# Side-chain changes in a nanobody against UPF0235 protein A3I40_04020

The target is UPF0235 protein A3I40_04020 from the Parcubacteria group.

Target sequence: MKISVKVRTGAREEGVEEIDDNSFLVRVKAEPIDDKANKALLRVLARYFQVTPSVIKIIHGRSSKHKLIDVPLDNGQL

Starting nanobody, numbered sequentially along the chain: QVQLVESGGGLVQPGRSLRLSCAASGYTISFGSVAWYRQAPGKQRELVASIRISGSTNYADSVKGRFTISRDNGKNTVYLQMNSLKPEDTAVYYCNVASKVYWGQGTQVTVSS

Modelled complex:
Amino acid sequence: MKISVKVRTGAREEGVEEIDDNSFLVRVKAEPIDDKANKALLRVLARYFQVTPSVIKIIHGRSSKHKLIDVPLDNGQL
Amino acid sequence: QVQLVESGGGLVQPGRSLRLSCAASGYTISFGSVAWYRQAPGKQRELVASIRISGSTNYADSVKGRFTISRDNGKNTVYLQMNSLKPEDTAVYYCNVASKVYWGQGTQVTVSS
């Protein structure tokens, strides 16, 4: 599935919140230094979706707080 | 390996209460939003209640004021307190995590005279 992600860096607590269908706010403790924030993002999403971080791909927005990401899972729509 | 086990369902009379539990393993329930859904025979599965990381809750209009979602992070367990039960609450109740990705097998709630 492809998801839209807004990344909030420097957060006190890490976690994932669904904003809308396939749209997420992800909090990471890492500072907004590109590789650190992106590595933390993949780790946090991997924990949320219970997959290996290496299977999650940033499709667009690698240097942006707004990203398009592929997660190799299906979710139910209402 | 994510496992969700619902319990606490049963047959009750209208006006009575039930408390549903969802015990999670392989998933930390404080890490994301957790939800209860229900599905009555011949109907689509519907959201009943959700609780966000912040502790903010959301409820279907049909259950507001009667149902309360909560969680115990120490027990890694989510609850649904269902008060003033009505026949229209009859359904299989499902726990959900990871935004509709992982589901329990469900617990039957039947409200009948």
């Amino acid at each position: 599935m492809k998801i839209s992600v807004k990344v909030r860096t420097g957060a006190r607590e890490e976690g994932v919140e669904e904003i809308d269908d396939n749209s997420f706010l992800v909090r990471v403790k890492a500072e907004p230094i590109d590789d650190k924030a992106n590595k933390a993002l993949l780790r946090v999403l991997a924990r949320y979706f219970q997959v290996t971080p290496s299977v999650i791909k940033i499709i667009h927005g690698r240097s942006s707080k707004h990203k398009l990401i592929d997660v190799p899972l299906d979710n139910g729509q209402l | 390996q994510v496992q969700l086990v619902e319990s606490g369902g049963g047959l009750v009379q209208p006006g009575r209460s039930l408390r549903l539990s969802c015990a999670a393993s392989g998933y930390t329930i404080s890490f994301g939003s957790v939800a209860w859904y229900r599905q009555a025979p011949g109907k689509q599965r519907e959201l009943v209640a959700s609780i966000r990381i912040s502790g903010s809750t959301n409820y279907a209009d049909s259950v507001k004021g009667r149902f309360t979602i909560s969680r115990d992070n120490g027990k890694n367990t989510v609850y649904l307190q269902m008060n003033s039960l009505k026949p229209e609450d009859t359904a299989v109740y499902y726990c959900n995590v990871a935004s509709k990705v992982y589901w329990g097998q469900g617990t039957q709630v039947t409200v009948s005279s």

Every structure and outcome here reflects a computed picture of the interface, not an experimental measurement.

## K100F

The first design makes the change K100F in CDR3, and predicted binding is much weaker than for the starting nanobody, which remains the baseline. K100 forms a salt bridge with target D21, lies against target N75, G76 and L78, and shares a backbone hydrogen bond with G76. Phenylalanine offers nonpolar surface but no charge, a likely reason why the nanobody can no longer be placed reliably.

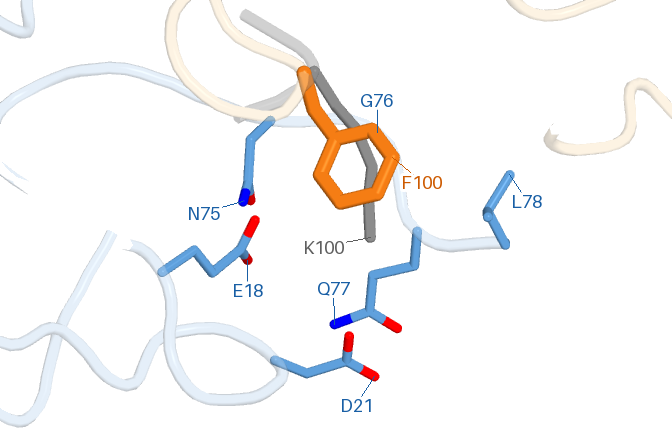
K100F near target D21, N75, G76 and L78, with the old side chain gray, the new one orange and target residues blue. These views use one predicted model apiece and draw its polar contacts as dashes; some don't hold up in repeat predictions, and the text doesn't count them.

## V34A/K100R

V34A/K100R is predicted to be very harmful. Binder V34, in CDR1, has no lasting contact with the target, although shortening it could loosen the support beneath the loop. Arginine retains the charge that K100 presents to target D21. With no dependable model of the complex, this design alone cannot show which change is responsible.

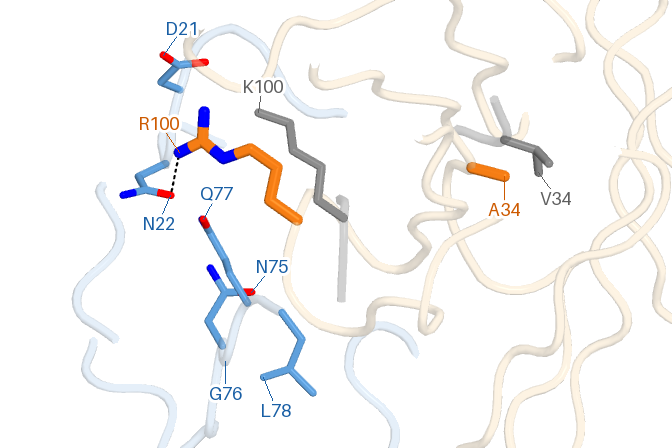
V34A/K100R, shown with target D21, N22, N75 and G76.

## F31L/G32L

Two leucines in CDR1, F31L/G32L, have a strongly negative predicted effect. In the baseline, F31 nestles among target G15, V44, R47 and Y48, while binder G32 just grazes target V16 and Y48. The variant finds no convincing binding position. Loss of the flat ring, crowding at the glycine, or both could account for this.

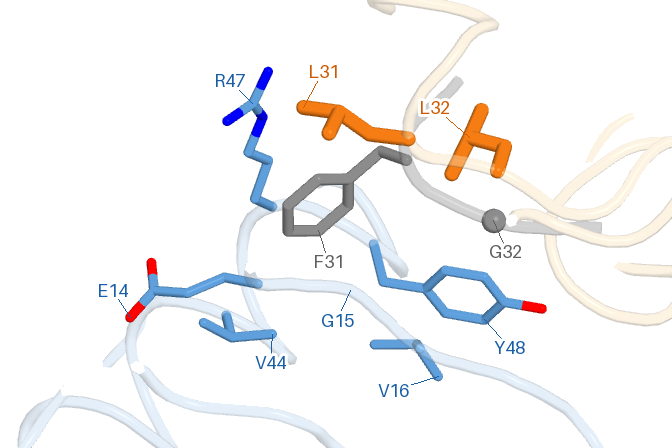
F31L/G32L beside target V16, V44, R47 and Y48.

## F31N

With F31N alone, predicted binding is again far weaker, and the arrangement of the complex is uncertain. Asparagine could in principle keep the backbone hydrogen bond to target V16. Its short polar side chain, however, is probably a poor substitute for a ring that covers V44, R47 and Y48 on the target helix.

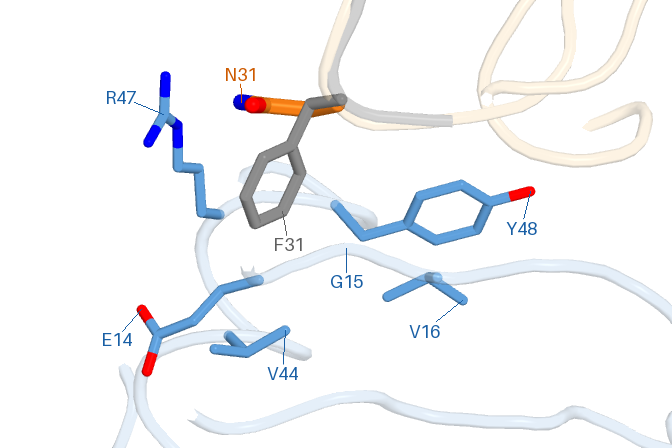
F31N among target G15, V16, V44, R47 and Y48.

## I53H/S99A

I53H/S99A is predicted to be helpful and becomes the baseline. In CDR2, I53 rests on target G15, V16 and E17, whereas histidine only brushes target E14 and V16. In CDR3, S99 hydrogen-bonds to target E18 and Y48. Alanine gives up the hydroxyl, but bonds to both residues through its backbone and fits against target E18 and F24.

Elsewhere, binder V101 gains contact with target M1. Binder F31 loses its backbone bond to target V16, and binder R52 and K100 ease away from target E17 and G76, respectively. A methyl group may suit the space beside the target's F24 ring, but neither change can be credited separately.

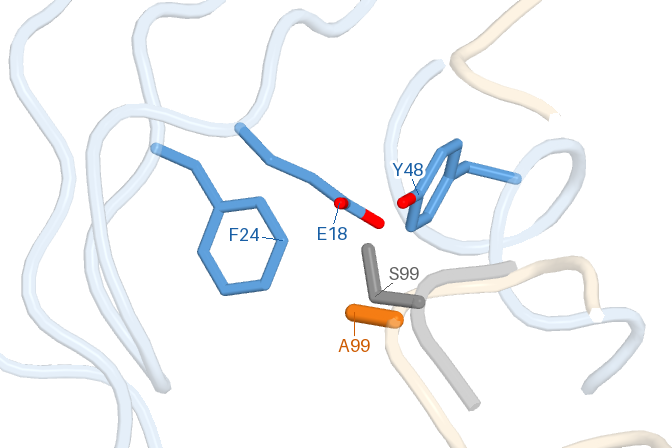
S99A with target E18, F24 and Y48.

## Y27R

The CDR1 change Y27R makes predicted binding much weaker than in the new baseline. Y27 only skims target R47, Y48 and Q50, so its contacts hardly explain why the modelled complex becomes unreliable. Repulsion between the new arginine and target R47 is one possibility, and a role for tyrosine in shaping CDR1 is another.

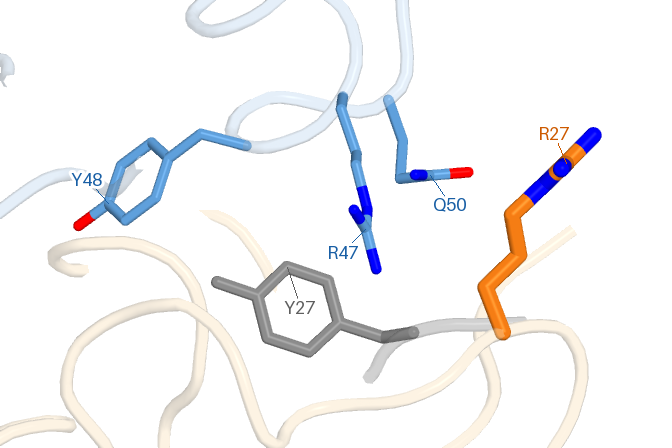
Y27R near target R47, Y48 and Q50.

## Y102S

Y102S, at the end of CDR3, has a negative predicted effect. Tyrosine lies against target F49 and Q50 and hydrogen-bonds to the F49 backbone. Serine also carries a hydroxyl, but seems too short to hold any contact.

The nanobody shifts: its F31 and R52 gain contacts around target E14 to E17, while its A99 loses packing against target E18 and F24, and its K100 loses the bridge to target D21. The tyrosine thus appears to help seat the whole of CDR3.

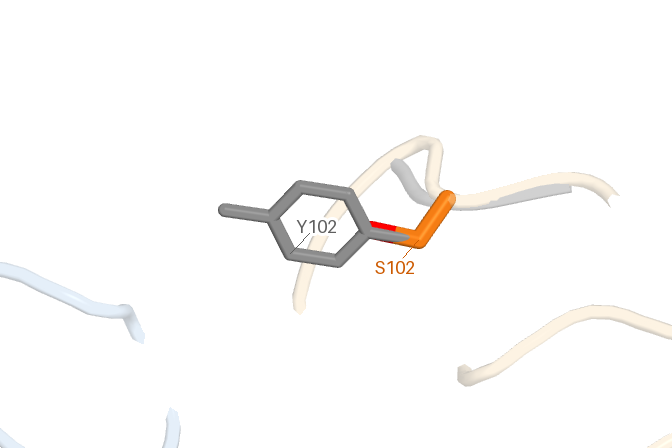
The old and new side chains of Y102S.

## A98Y

A98Y in CDR3 is predicted to be highly harmful. The baseline alanine makes only glancing contact with target E18, Y48 and F49, but light contact need not mean spare room. A tyrosine ring probably does not fit here, and no trustworthy binding position emerges.

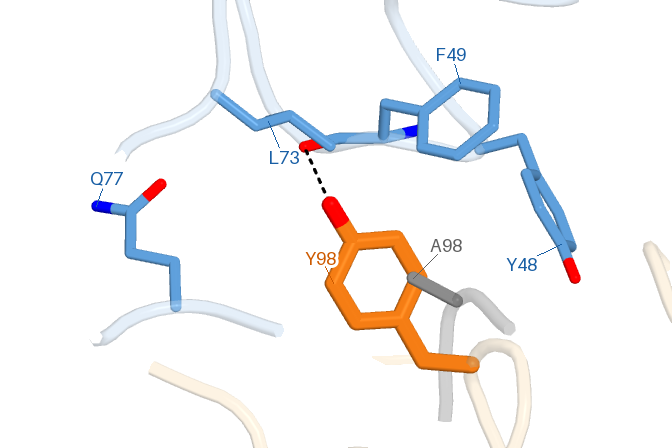
A98Y beside target Y48, F49 and L73.

## A99I/K100S

Predicted binding falls sharply with A99I/K100S, and the complex is poorly defined. Branched isoleucine may crowd target E18 and F24 and disturb the backbone hydrogen bonds of binder position 99. Serine removes the charge that pairs with target D21. Either could be enough, and the design does not separate them.

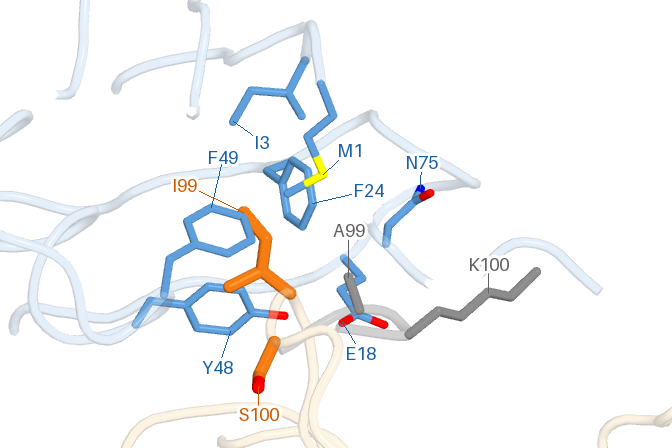
A99I/K100S with target E18, F24, Y48 and N75.

## A98N

The predicted effect of A98N is strongly negative. Asparagine is smaller than tyrosine, yet it too leaves the nanobody without a clear placement. Its amide would sit near the rings of target Y48 and F49, where it may be too bulky or may shed water without finding hydrogen-bond partners.

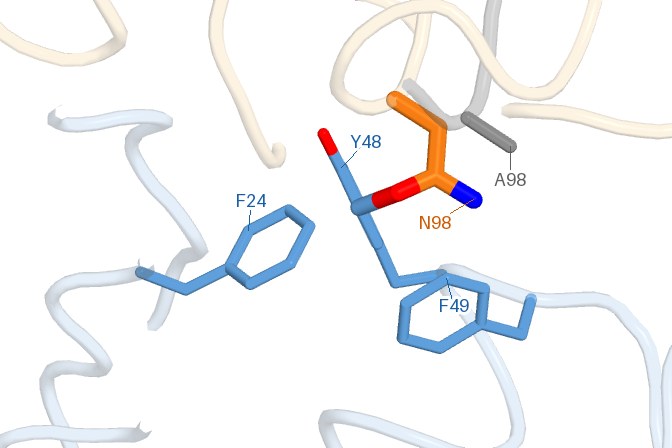
A98N near target F24, Y48 and F49.

## G26V/R52G

G26V/R52G is predicted to be harmless, but brings no advantage and is not kept. In CDR1, valine brushes target Q50 just as glycine does. In CDR2, the faint contact of R52 with target E18 gives way to an equally faint one with E17. Binder Y27, F31 and H53 pick up contacts, while binder V101 loses target M1. Both changed positions appear peripheral.

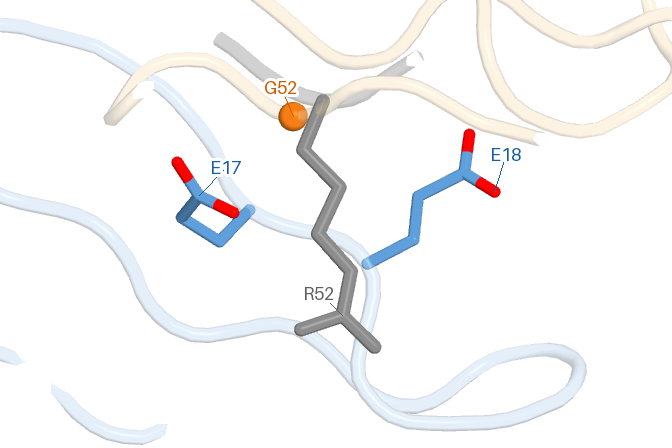
R52G beside target E17 and E18.

## F31W/K100Q

For F31W/K100Q, predicted binding is weaker. The larger tryptophan lies on target R47 and Q50, giving up the contacts of phenylalanine with target G15, V44 and Y48. Glutamine preserves the backbone bond to target G76, but loses the salt bridge to D21 and the packing against N75. Both changes remove plausible sources of binding, so their shares are unknown.

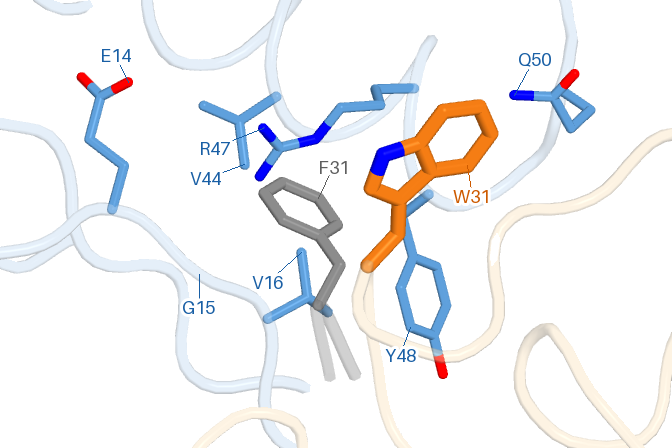
F31W with target G15, V44, R47, Y48 and Q50.

## K100R

On its own, K100R has a positive predicted effect and joins I53H/S99A in the baseline. Lysine pairs with target D21 and bonds to the G76 backbone. Arginine instead forms a salt bridge with target E18 and a hydrogen bond with N22, while staying against N75. Its broad guanidinium group can donate hydrogen bonds in several directions, which probably suits this polar patch.

Binder Y27 also gains a hydrogen bond to the backbone of target Y48, and binder R52 and A98 settle against target E17 and F49, respectively. The earlier result for V34A/K100R now points toward V34A, although that design also lacked I53H/S99A.

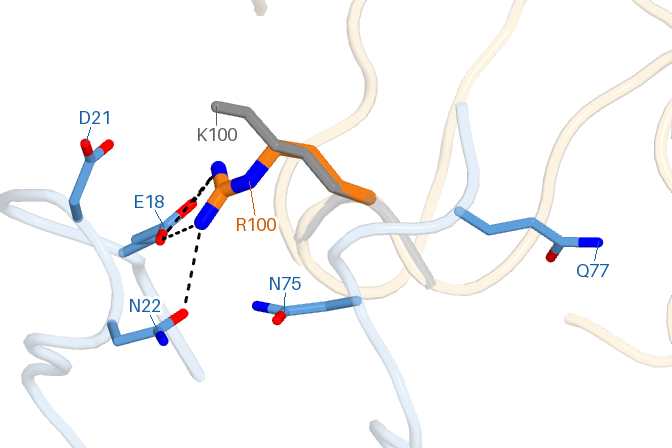
K100R among target E18, D21, N22 and N75.

## G32F

G32F in CDR1 is predicted to do great harm. Glycine sits just within reach of target V16 and Y48, and with a ring in its place the complex cannot be modelled with confidence. Together with F31L/G32L, this suggests that the position has little room, or needs a backbone shape that glycine adopts most easily.

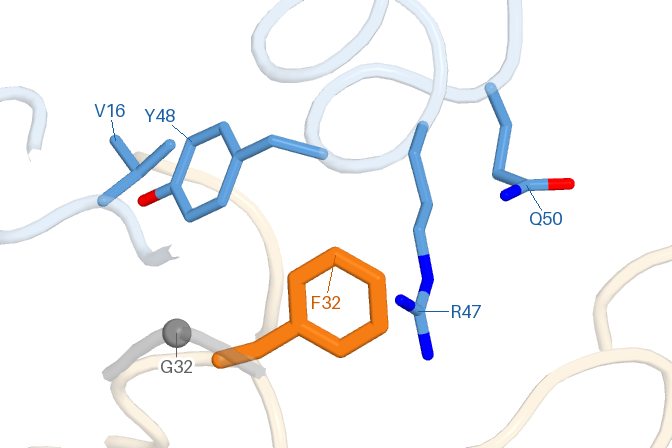
G32F near target V16, R47, Y48 and Q50.

## H53G

Predicted binding is stronger with H53G, and the change is carried forward. Histidine only grazes target V16 and E17, and glycine makes no persistent contact. The gain appears in CDR3, where R100 now bridges to target D21 as well as E18. Removing the CDR2 side chain may let the nanobody settle more favorably, though the local contacts do not establish this.

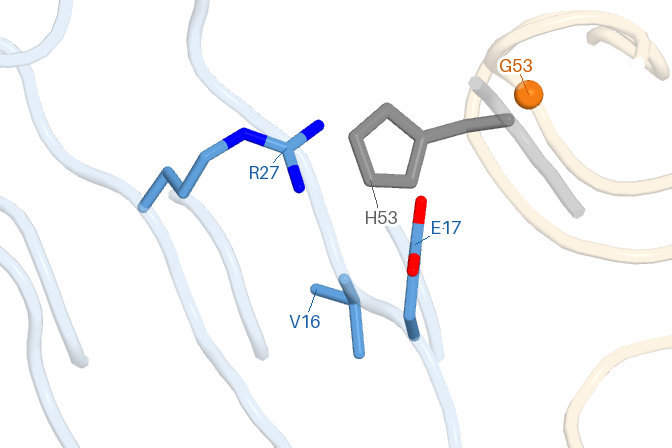
H53G with target V16, E17 and R27.

## R100N

R100N has a large negative predicted effect. Asparagine lies against target N75 and G76 and makes a backbone hydrogen bond with G76, but the salt bridges to target E18 and D21 are gone. Contact with that loop apparently cannot replace charge pairing, in line with every other design that puts a neutral residue here.

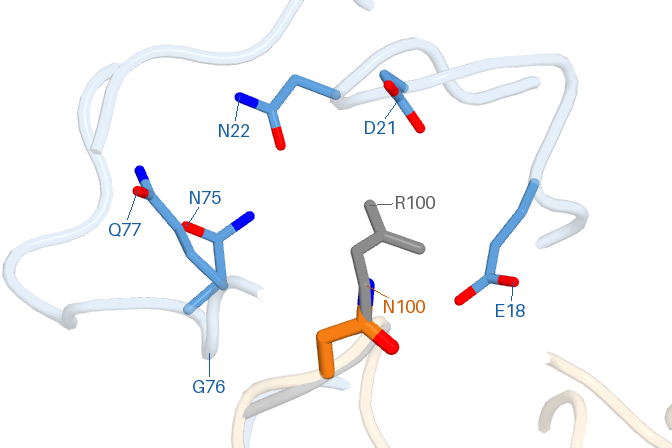
R100N beside target E18, D21, N75 and G76.

## V101R

With V101R in CDR3, predicted binding is far weaker. Valine occupies a largely nonpolar site formed by target M1, F49, L73 and N75. Burying a long, charged side chain there is likely to be costly, and no credible complex results. Arginine suits the neighboring binder position, but that one faces acidic residues.

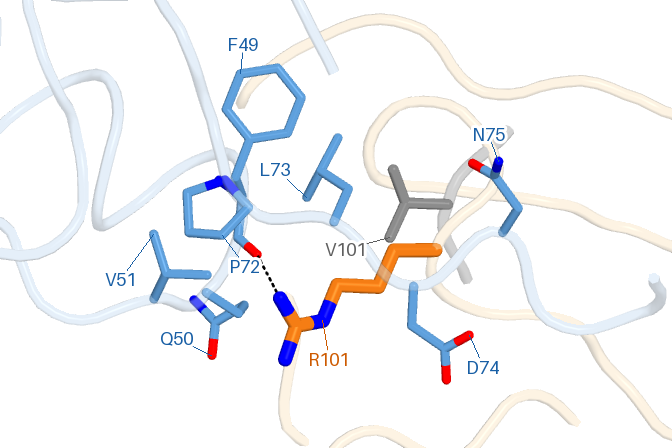
V101R near target F49, L73 and N75.

## A98G

A98G is predicted to be severely harmful. In the current baseline, the alanine methyl rests on target Y48 and F49. Glycine removes that contact and may make CDR3 more flexible, and the nanobody's placement becomes uncertain. Since tyrosine and asparagine also fare badly, the site seems closely matched to alanine.

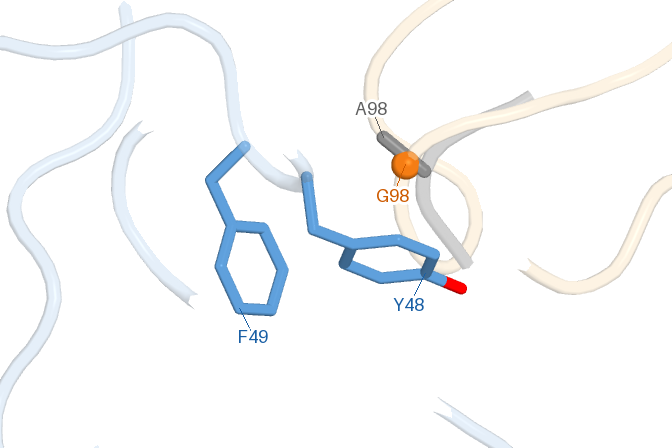
A98G against target Y48 and F49.

## S33M

The CDR1 change S33M weakens predicted binding and is not kept. Serine lightly touches target V16 and Y48, and methionine adds only a marginal contact with target E18. The contacts give no clear explanation, though a flexible nonpolar chain may be ill suited beside a carboxylate.

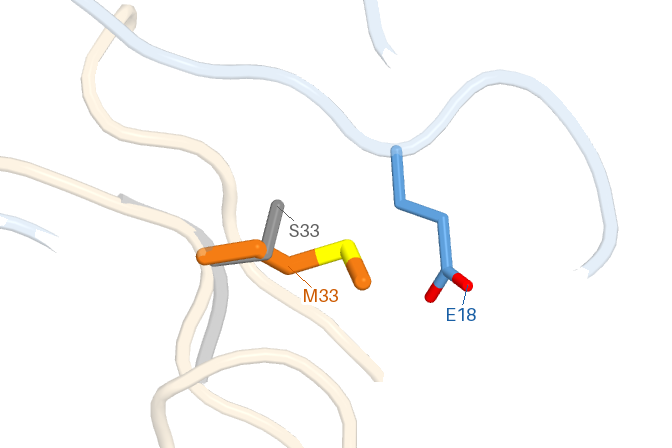
S33M next to target E18.

## I53G/S99A/K100R

The best design overall carries I53G/S99A/K100R, with position 53 reaching glycine by way of histidine. Its predicted binding is much stronger than that of the starting nanobody, and its interface is modelled with moderate confidence.

Final sequence: QVQLVESGGGLVQPGRSLRLSCAASGYTISFGSVAWYRQAPGKQRELVASIRGSGSTNYADSVKGRFTISRDNGKNTVYLQMNSLKPEDTAVYYCNVAARVYWGQGTQVTVSS

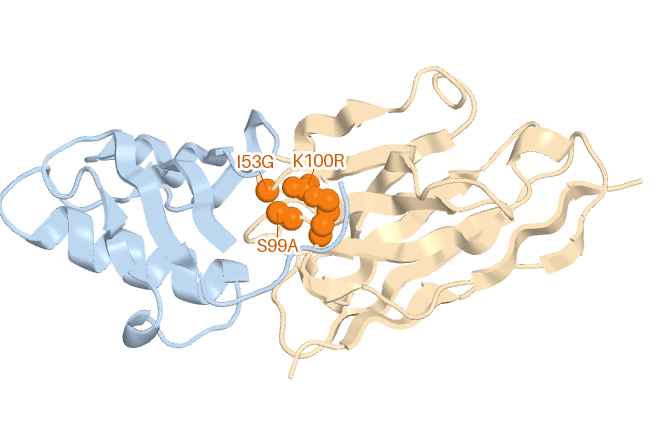
The final complex, with the target pale blue, the binder pale orange and the changes I53G/S99A/K100R marked by orange spheres.

## What the target wants from a binder

The predictions favor a CDR3 that combines a close nonpolar fit with a well-placed positive charge. Binder positions 98 and 99 do best as alanine, against target Y48, F49 and F24, although S99A is only tested alongside another change. Position 100 favors arginine, which pairs with target E18 and D21. Binder V101 supplies a compact hydrophobic group for the site around target M1, F49 and L73, and binder Y102 has the reach to hydrogen-bond to the target's F49 backbone.

In CDR1, the predictions favor phenylalanine at 31 against V44, R47 and Y48 of the target helix, with binder Y27, G32 and S33 retained and V34 probably best left alone. CDR2 seems to contribute less, and glycine is the preferred residue of those tried at 53.

The changes to avoid are neutralizing binder position 100, placing arginine at 27 or 101, removing the rings at 31 or 102, adding bulk at 32, 33 and probably 99, and making position 98 either larger or smaller. Light contact does not mean that a position is free to vary, since some of the largest predicted losses come from residues that scarcely meet the target.